The target is a bacterial cold shock protein of the CspA family.

Target sequence: MATGKVKWFNTQKGYGFIVNDDDSKEIFVHFKDVEGGANAIRENDNVEFNIEEGRKGLQATNVKKA

Starting nanobody, numbered sequentially along its chain: EVQLVESGGGLVQPGGSLRLSCAASGFTPGFYVDSWVRQAPGKGLEWIGRIWDDDYTEYNPSLKSLVTISRDNSKNTLYLQMNSLRAEDTATYYCARELISPSSPYGGLDIWGQGTTVTVSS

Computed backbone of the complex, before any changes:
């Protein structure tokens, strides 16, 4: 379980990035991995999430507002 | 540098089916999403759909019943399957790649193929 802050989330395109609180890395998030969908998070929200390794790098899963 | 090349276009009769291919050459670092887009003669661009890294697909609702997007990662190729083709599906079909960056929340389709032409006519 990781925590971070939404750097930005583009609701029209359905993706964005989270800055991880632990190491400041920017972690990709797709709307399908956001609890409540594309409109559930926005820039500067605090979130909880898991980090998983995908084909192109690390991405956030099980993302929800903290 | 990445290049996208479409193929598989041609003349097809109404009611027919056709599978277009988009071969990607080169390496794209980081996240991206691929789209199919078409342009009928004298018309603007029409977005067909897109496919994500994990094969999640999204479609233009007006075309969803007629098209299927898939990918074969072993060949770096994506496909557009079209069924029940009609004259209004006559168009140049493009594949395009959107590069995803933490610093660019408003990016668009960044890399385009040259297109393949589909003509639906009896």
């Amino acid at each position: 379980m990781a925590t971070g802050k939404v750097k930005w989330f583009n609701t029209q395109k359905g993706y964005g990035f989270i800055v991880n609180d632990d190491d400041s890395k920017e972690i990709f998030v797709h709307f399908k991995d956001v609890e409540g969908g594309a409109n559930a998070i926005r820039e500067n929200d605090n979130v909880e999430f898991n980090i998983e390794e995908g084909r192109k790098g690390l991405q956030a899963t099980n993302v929800k507002k903290a | 540098e990445v290049q996208l090349v479409e193929s598989g276009g041609g003349l097809v009769q109404p009611g027919g089916s056709l599978r277009l291919s988009c071969a990607a050459s080169g390496f794209t670092p980081g996240f991206y999403v691929d789209s199919w887009v078409r342009q009928a003669p004298g018309k603007g661009l029409e977005w067909i759909g897109r496919i994500w890294d994990d094969d999640y697909t999204e479609y233009n609702p007006s075309l969803k019943s007629l098209v299927t997007i898939s990918r074969d990662n072993s060949k770096n190729t994506l496909y557009l399957q079209m069924n029940s083709l009609r004259a209004e599906d006559t168009a140049t079909y493009y594949c395009a790649r959107e590069l995803i960056s933490p610093s660019s929340p408003y990016g668009g389709l960044d890399i385009w193929g040259q297109g393949t032409t589909v003509t639906v006519s009896s």

Every structure and outcome here is a computed view of the interface, and none is a laboratory measurement.

## Variant 1: positions 53 and 103

The binder's first mutations are D to G at position 53 in CDR2 and S to T at position 103 in CDR3. D53 forms salt bridges with target R55 and K56, while S103 grazes target K7 and W8.

With these mutations, predicted binding seems to hold, and the starting design remains the parent sequence. T103 still grazes the same residues, and G53 has no stable contact, suggesting that those salt bridges add little here.

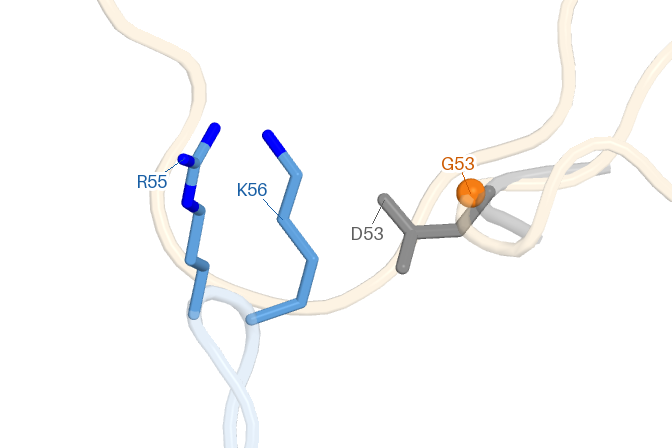
D to G at position 53, with the old side chain in gray, the new residue in orange, and target R55 and K56 in blue. In every panel, a dashed line is a polar contact in that particular model; the description keeps to bonds found in a majority of the models.

## Variant 2: positions 30, 50 and 104

Next come G to Y at position 30, R to M at 50 and S to I at 104, one in each CDR. R50 lies against target K13 and hydrogen-bonds to its backbone. G30 and S104 brush target K56 and W8, respectively.

The prediction is a step back from the parent sequence. The variant cannot be placed reliably on the target, so contacts cannot explain why.

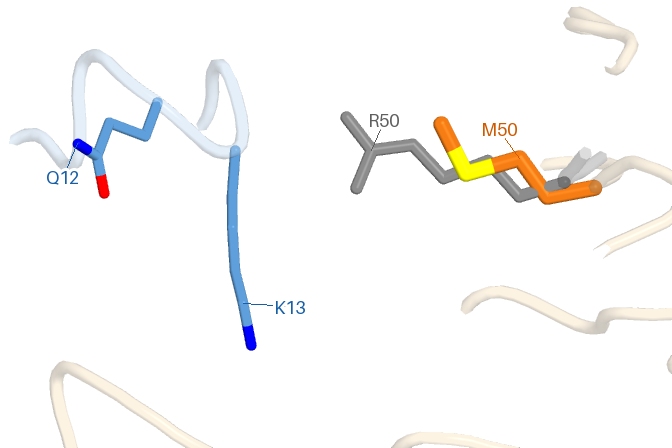
R to M at position 50, with target Q12 and K13.

## Variant 3: positions 52, 56 and 102

This variant combines W to N at position 52, Y to S at 56 and P to W at 102. In CDR2, W52 rests on target Y15, F28 and H30, and Y56 on target H30, F31 and K32. In CDR3, P102 meets target F17 and E26 while its backbone hydrogen-bonds to target K7 and W8.

In silico, these mutations should lower affinity. No dependable binding arrangement emerges. Removing two aromatic rings and a loop-stiffening proline could each contribute.

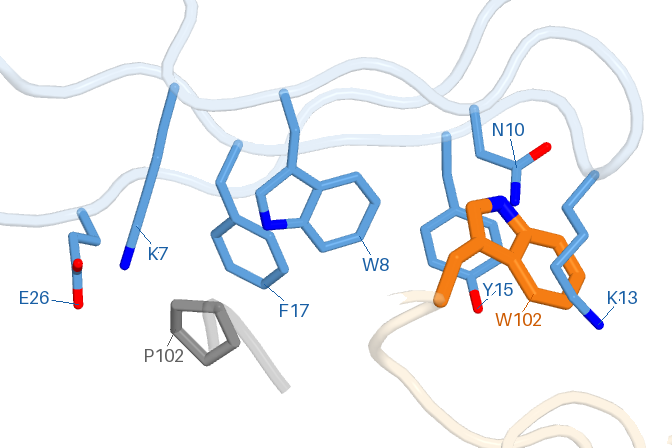
P to W at position 102, overlaid on the parent's pose near target K7, W8, F17 and E26.

## Variant 4: positions 30, 98 and 102

The mutations are G to Q at position 30, E to Q at 98 and P to Y at 102. G30 is peripheral and P102 sits on target F17. E98, in CDR3, forms a salt bridge with target K13 and a hydrogen bond with target Y15.

Modelled binding is weaker than the parent's. The new contacts are uncertain, but neutralizing E98 and replacing the compact proline are both plausible costs.

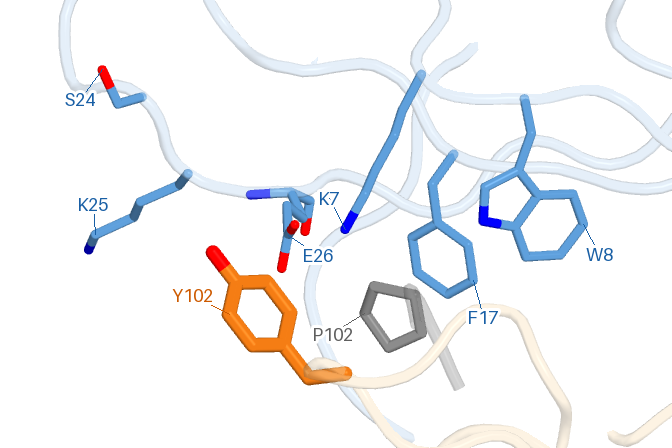
P to Y at position 102, overlaid on the parent's pose near target K7, W8, F17 and E26.

## Variant 5: positions 29, 52 and 106

Here we have P to S at position 29, W to V at 52 and Y to N at 106. P29 has no lasting contact, W52 spans target Y15, F28 and H30, and Y106 skims target N10.

Edited this way, the binder is expected to bind more strongly, and it becomes the parent sequence. V52 keeps contact with target H30, and N106 hydrogen-bonds to target N10. Binder V33 now reaches target Y15, while D53 trades its salt bridge with target R55 for one with K32. The smaller valine may let the loops resettle, though its effect is not isolated.

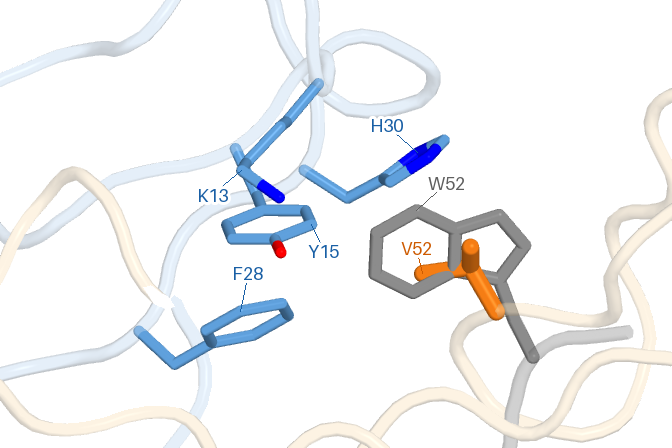
W to V at position 52, with target K13, Y15, F28 and H30.

## Variant 6: positions 32, 54 and 102

This set is Y to D at position 32, D to Y at 54 and P to M at 102. Y32 hydrogen-bonds to target R55 and K56, D54 forms salt bridges with both, and P102 lies against target F17 and E26.

With these mutations, the computed association deteriorates sharply, leaving no trustworthy geometry. Lost charge pairing may contribute, and replacing P102 again coincides with a setback.

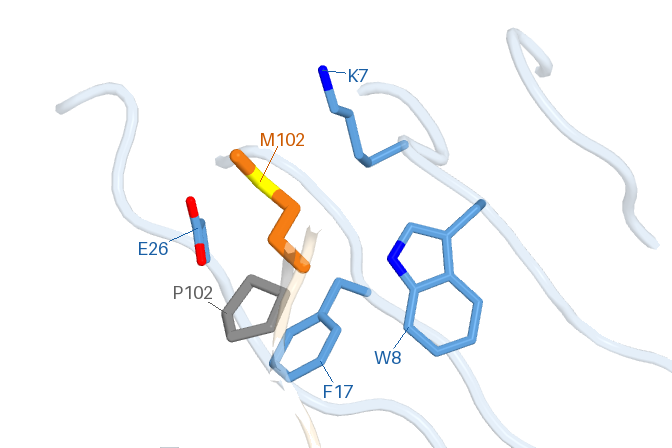
P to M at position 102, with target K7, W8, F17 and E26.

## Variant 7: positions 52, 53 and 56

CDR2 receives V to N at position 52, D to E at 53 and Y to Q at 56. V52 touches target H30, D53 engages target K32 and Q59, and Y56 covers target H30, F31 and K32.

The result is a predicted regression from the parent. N52 hydrogen-bonds to target H30 and E53 pairs with target K56, but Q56 hardly reaches the surface. The new polar contacts may not repay the lost packing.

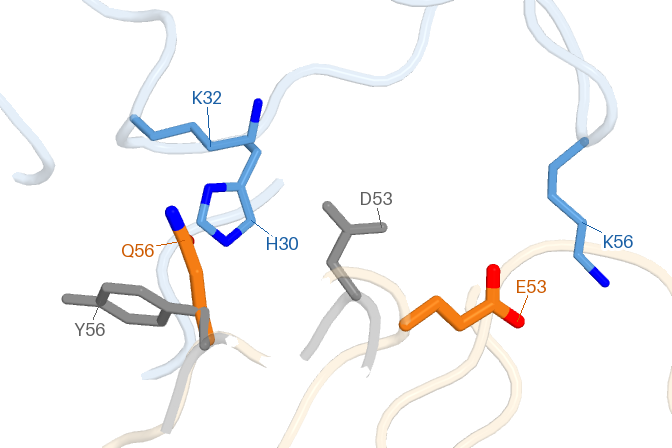
D to E at position 53 and Y to Q at 56, with the parent overlaid on the new pose near target H30, K32 and K56.

## Variant 8: positions 101 and 109

CDR3 receives S to T at position 101 and L to N at 109. S101 lightly touches target W8 and F17, and L109 has no stable target contact.

In silico, the pair should raise affinity, and both mutations join the parent sequence. Neither gains a contact, and binder Y32 loses its hold on target R55 and K56. The contacts do not explain this improvement.

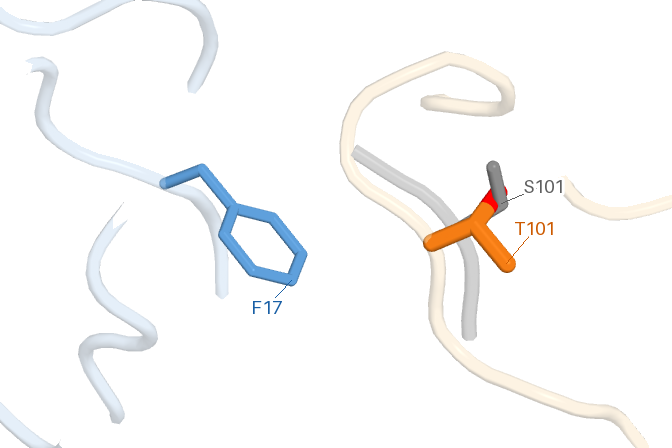
S to T at position 101, with target F17.

## Variant 9: positions 30, 54 and 98

Now come G to T at position 30, D to E at 54 and E to I at 98. G30 grazes target K56, D54 pairs with target R55 and K56, and E98 pairs with target K13.

This variant's predicted binding is weaker than the parent's. T30 remains marginal, and neither E54 nor I98 holds a contact. Lost salt bridges are the likely cost, even though position 54 keeps its charge.

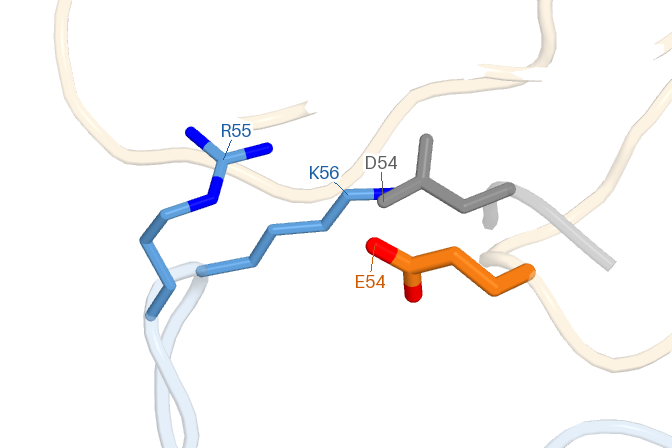
D to E at position 54, with target R55 and K56.

## Variant 10: positions 31, 98 and 105

The mutations are F to H at position 31, E to W at 98 and P to I at 105. Binder F31, in CDR1, nestles against target F28 and K56 through Q59. E98 pairs with target K13, and P105 contacts target W8 and N10.

So edited, the binder is expected to bind less strongly. I105 preserves the proline's contacts. H31 hydrogen-bonds to the backbone of target L58 but packs less broadly, and W98 loses the salt bridge. Either loss could matter.

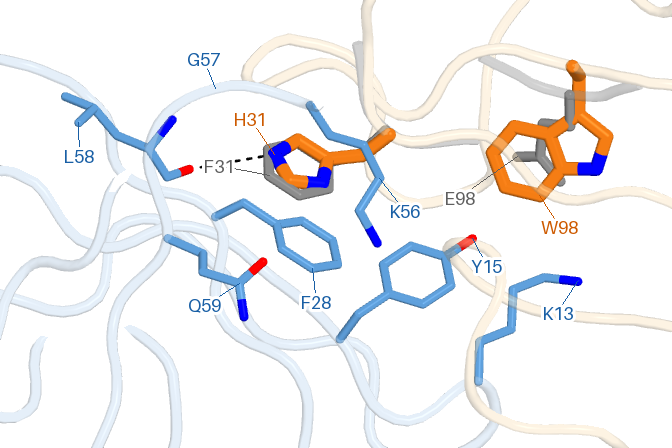
F to H at position 31 and E to W at 98, with target residues including K13, Y15, F28, K56 and L58.

## Variant 11: positions 29 and 50

This pair is S to D at position 29 and R to D at 50. S29 skims target R55 and K56, and R50 hydrogen-bonds to the backbone of target K13.

With both in place, the modelled binder plausibly binds about as well, and the parent stays unchanged. D50 disengages, D29 leans on target R55, and binder D53 regains a salt bridge with target K32. The R50 hydrogen bond seems either dispensable or offset by these gains.

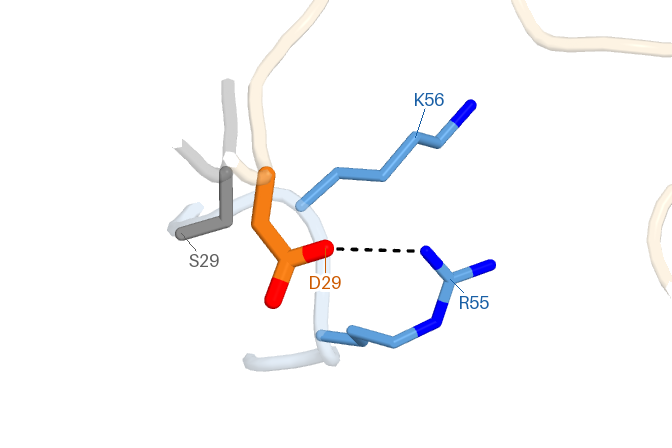
S to D at position 29, with target R55 and K56.

## Variant 12: positions 50, 54 and 100

Next are R to G at position 50, D to K at 54 and I to V at 100. R50 contacts target K13, D54 pairs with target R55 and K56, and I100 sits on the target's aromatic patch of Y15, F17 and F28.

With these mutations, predicted association seems to deteriorate. G50 loses contact, V100 still meets the patch, and K54 switches to target D33 and Q59. Binder Y56 also leaves target F31. The charge reversal may pull CDR2 into a poorer fit.

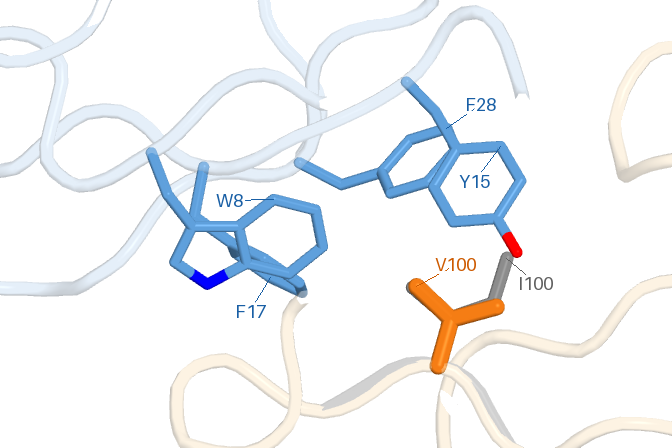
I to V at position 100, with target W8, Y15, F17 and F28.

## Variant 13: positions 50, 100 and 104

This variant carries R to L at position 50, I to P at 100 and S to M at 104. R50 bonds to target K13, I100 covers the aromatic patch, and S104 brushes target W8.

The prediction is a large regression, with no reliable placement. Proline may distort CDR3 where it meets the patch, although the other mutations could share the blame.

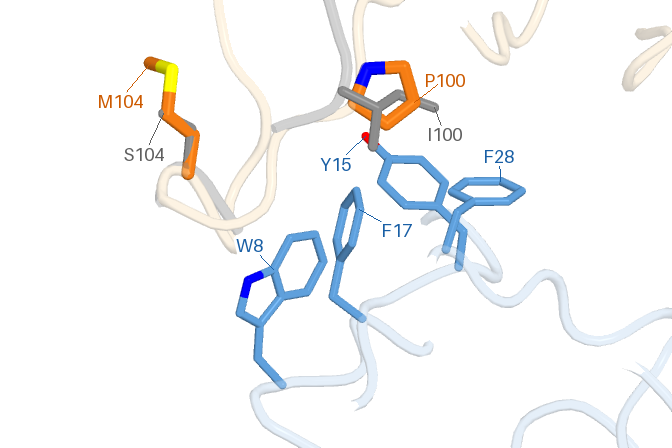
I to P at position 100 and S to M at 104, with target W8, Y15, F17 and F28.

## Variant 14: positions 29, 30 and 53

Here the mutations are S to W at position 29, G to D at 30 and D to T at 53. S29 and G30 graze target K56. D53 touches target F28, pairs with target K56 and hydrogen-bonds to target Q59.

In silico, this combination should lower affinity. D30 meets target K56, but W29 finds no partner and T53 makes only glancing contact. Both positions 53 and 54 lose their salt bridges to target K56, which may outweigh gains elsewhere.

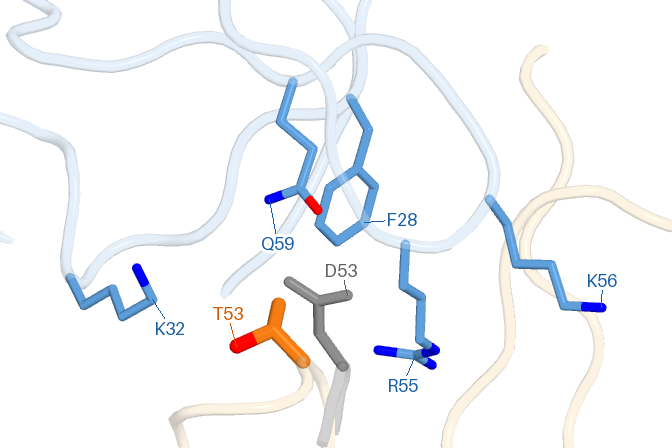
D to T at position 53, with target F28, K32, R55, K56 and Q59.

## Variant 15: positions 32, 56 and 107

This set is Y to L at position 32, Y to W at 56 and G to K at 107. Y32 has no lasting contact, Y56 rests on target H30 and F31, and G107 skims target K13.

Computed binding is weaker than the parent's. L32 stays unengaged, W56 adds contact with target K32, and K107 makes a backbone hydrogen bond to target K13. These gains leave the decline unexplained.

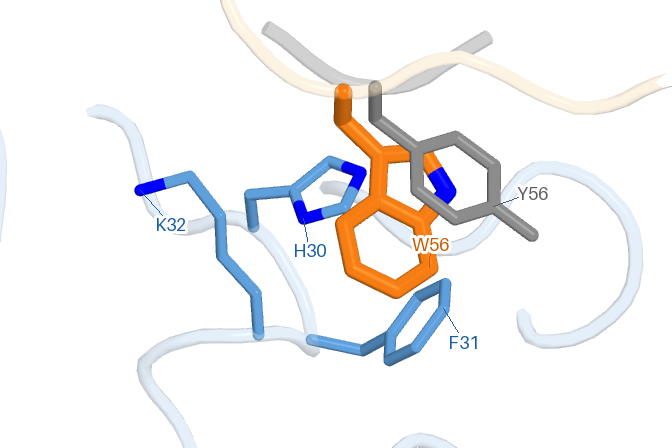
Y to W at position 56, with target H30, F31 and K32.

## Variant 16: positions 33, 99 and 110

The mutations are V to A at position 33 in CDR1, plus L to E at 99 and D to V at 110 in CDR3. V33 lies against target Y15, while the other two have no stable target contacts.

Edited this way, the binder is predicted to bind far more strongly, and it becomes the parent sequence. A33 only grazes target Y15, and E99 and V110 remain unengaged. Elsewhere, binder R50 settles against target K13, and D53 gains packing and a salt bridge with target K32. The benefit may come indirectly through loop shape, but no single mutation can claim it.

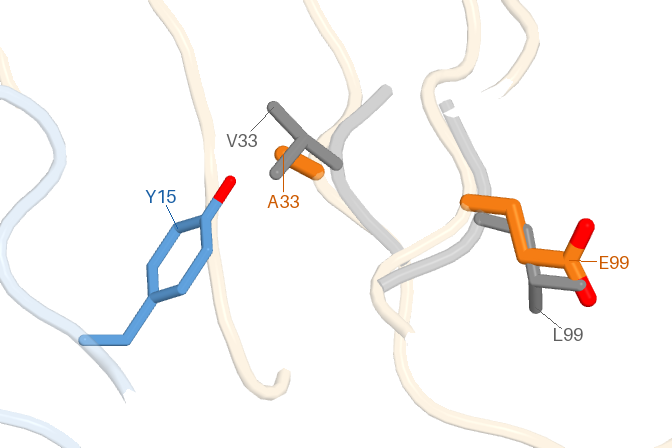
V to A at position 33 and L to E at 99, with target Y15.

## What the target wants

The best design overall carries the mutations of variants 5, 8 and 16. It is predicted to bind far better than the starting design, with moderate confidence in its interface.

Final sequence: EVQLVESGGGLVQPGGSLRLSCAASGFTSGFYADSWVRQAPGKGLEWIGRIVDDDYTEYNPSLKSLVTISRDNSKNTLYLQMNSLRAEDTATYYCAREEITPSSPNGGNVIWGQGTTVTVSS

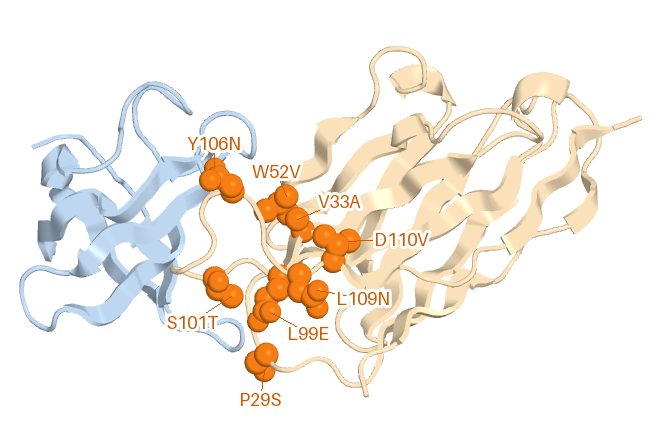
The final complex, with the target in pale blue, the binder in pale orange and side chains that differ from the start as orange spheres.

The predictions favor hydrophobic side chains over the target's exposed aromatic rings. In CDR3, I100 covers target Y15, F17 and F28, while P102 and P105 meet target F17 and W8 and add backbone hydrogen bonds. Binder F31 lies on target F28, and Y56 on target H30 and F31. Around these contacts, the predictions favor acids facing lysines: binder D53, D54 and D55 toward target K32 and K56, and E98 toward target K13.

Smaller residues at binder positions 33 and 52 accompany predicted gains, as do CDR3 mutations with little direct contact. The predictions discourage replacing P102, putting proline at 100, removing the aromatic ring at 56, or changing F31, D54 or E98. Because every variant combines mutations, each of these preferences remains an inference.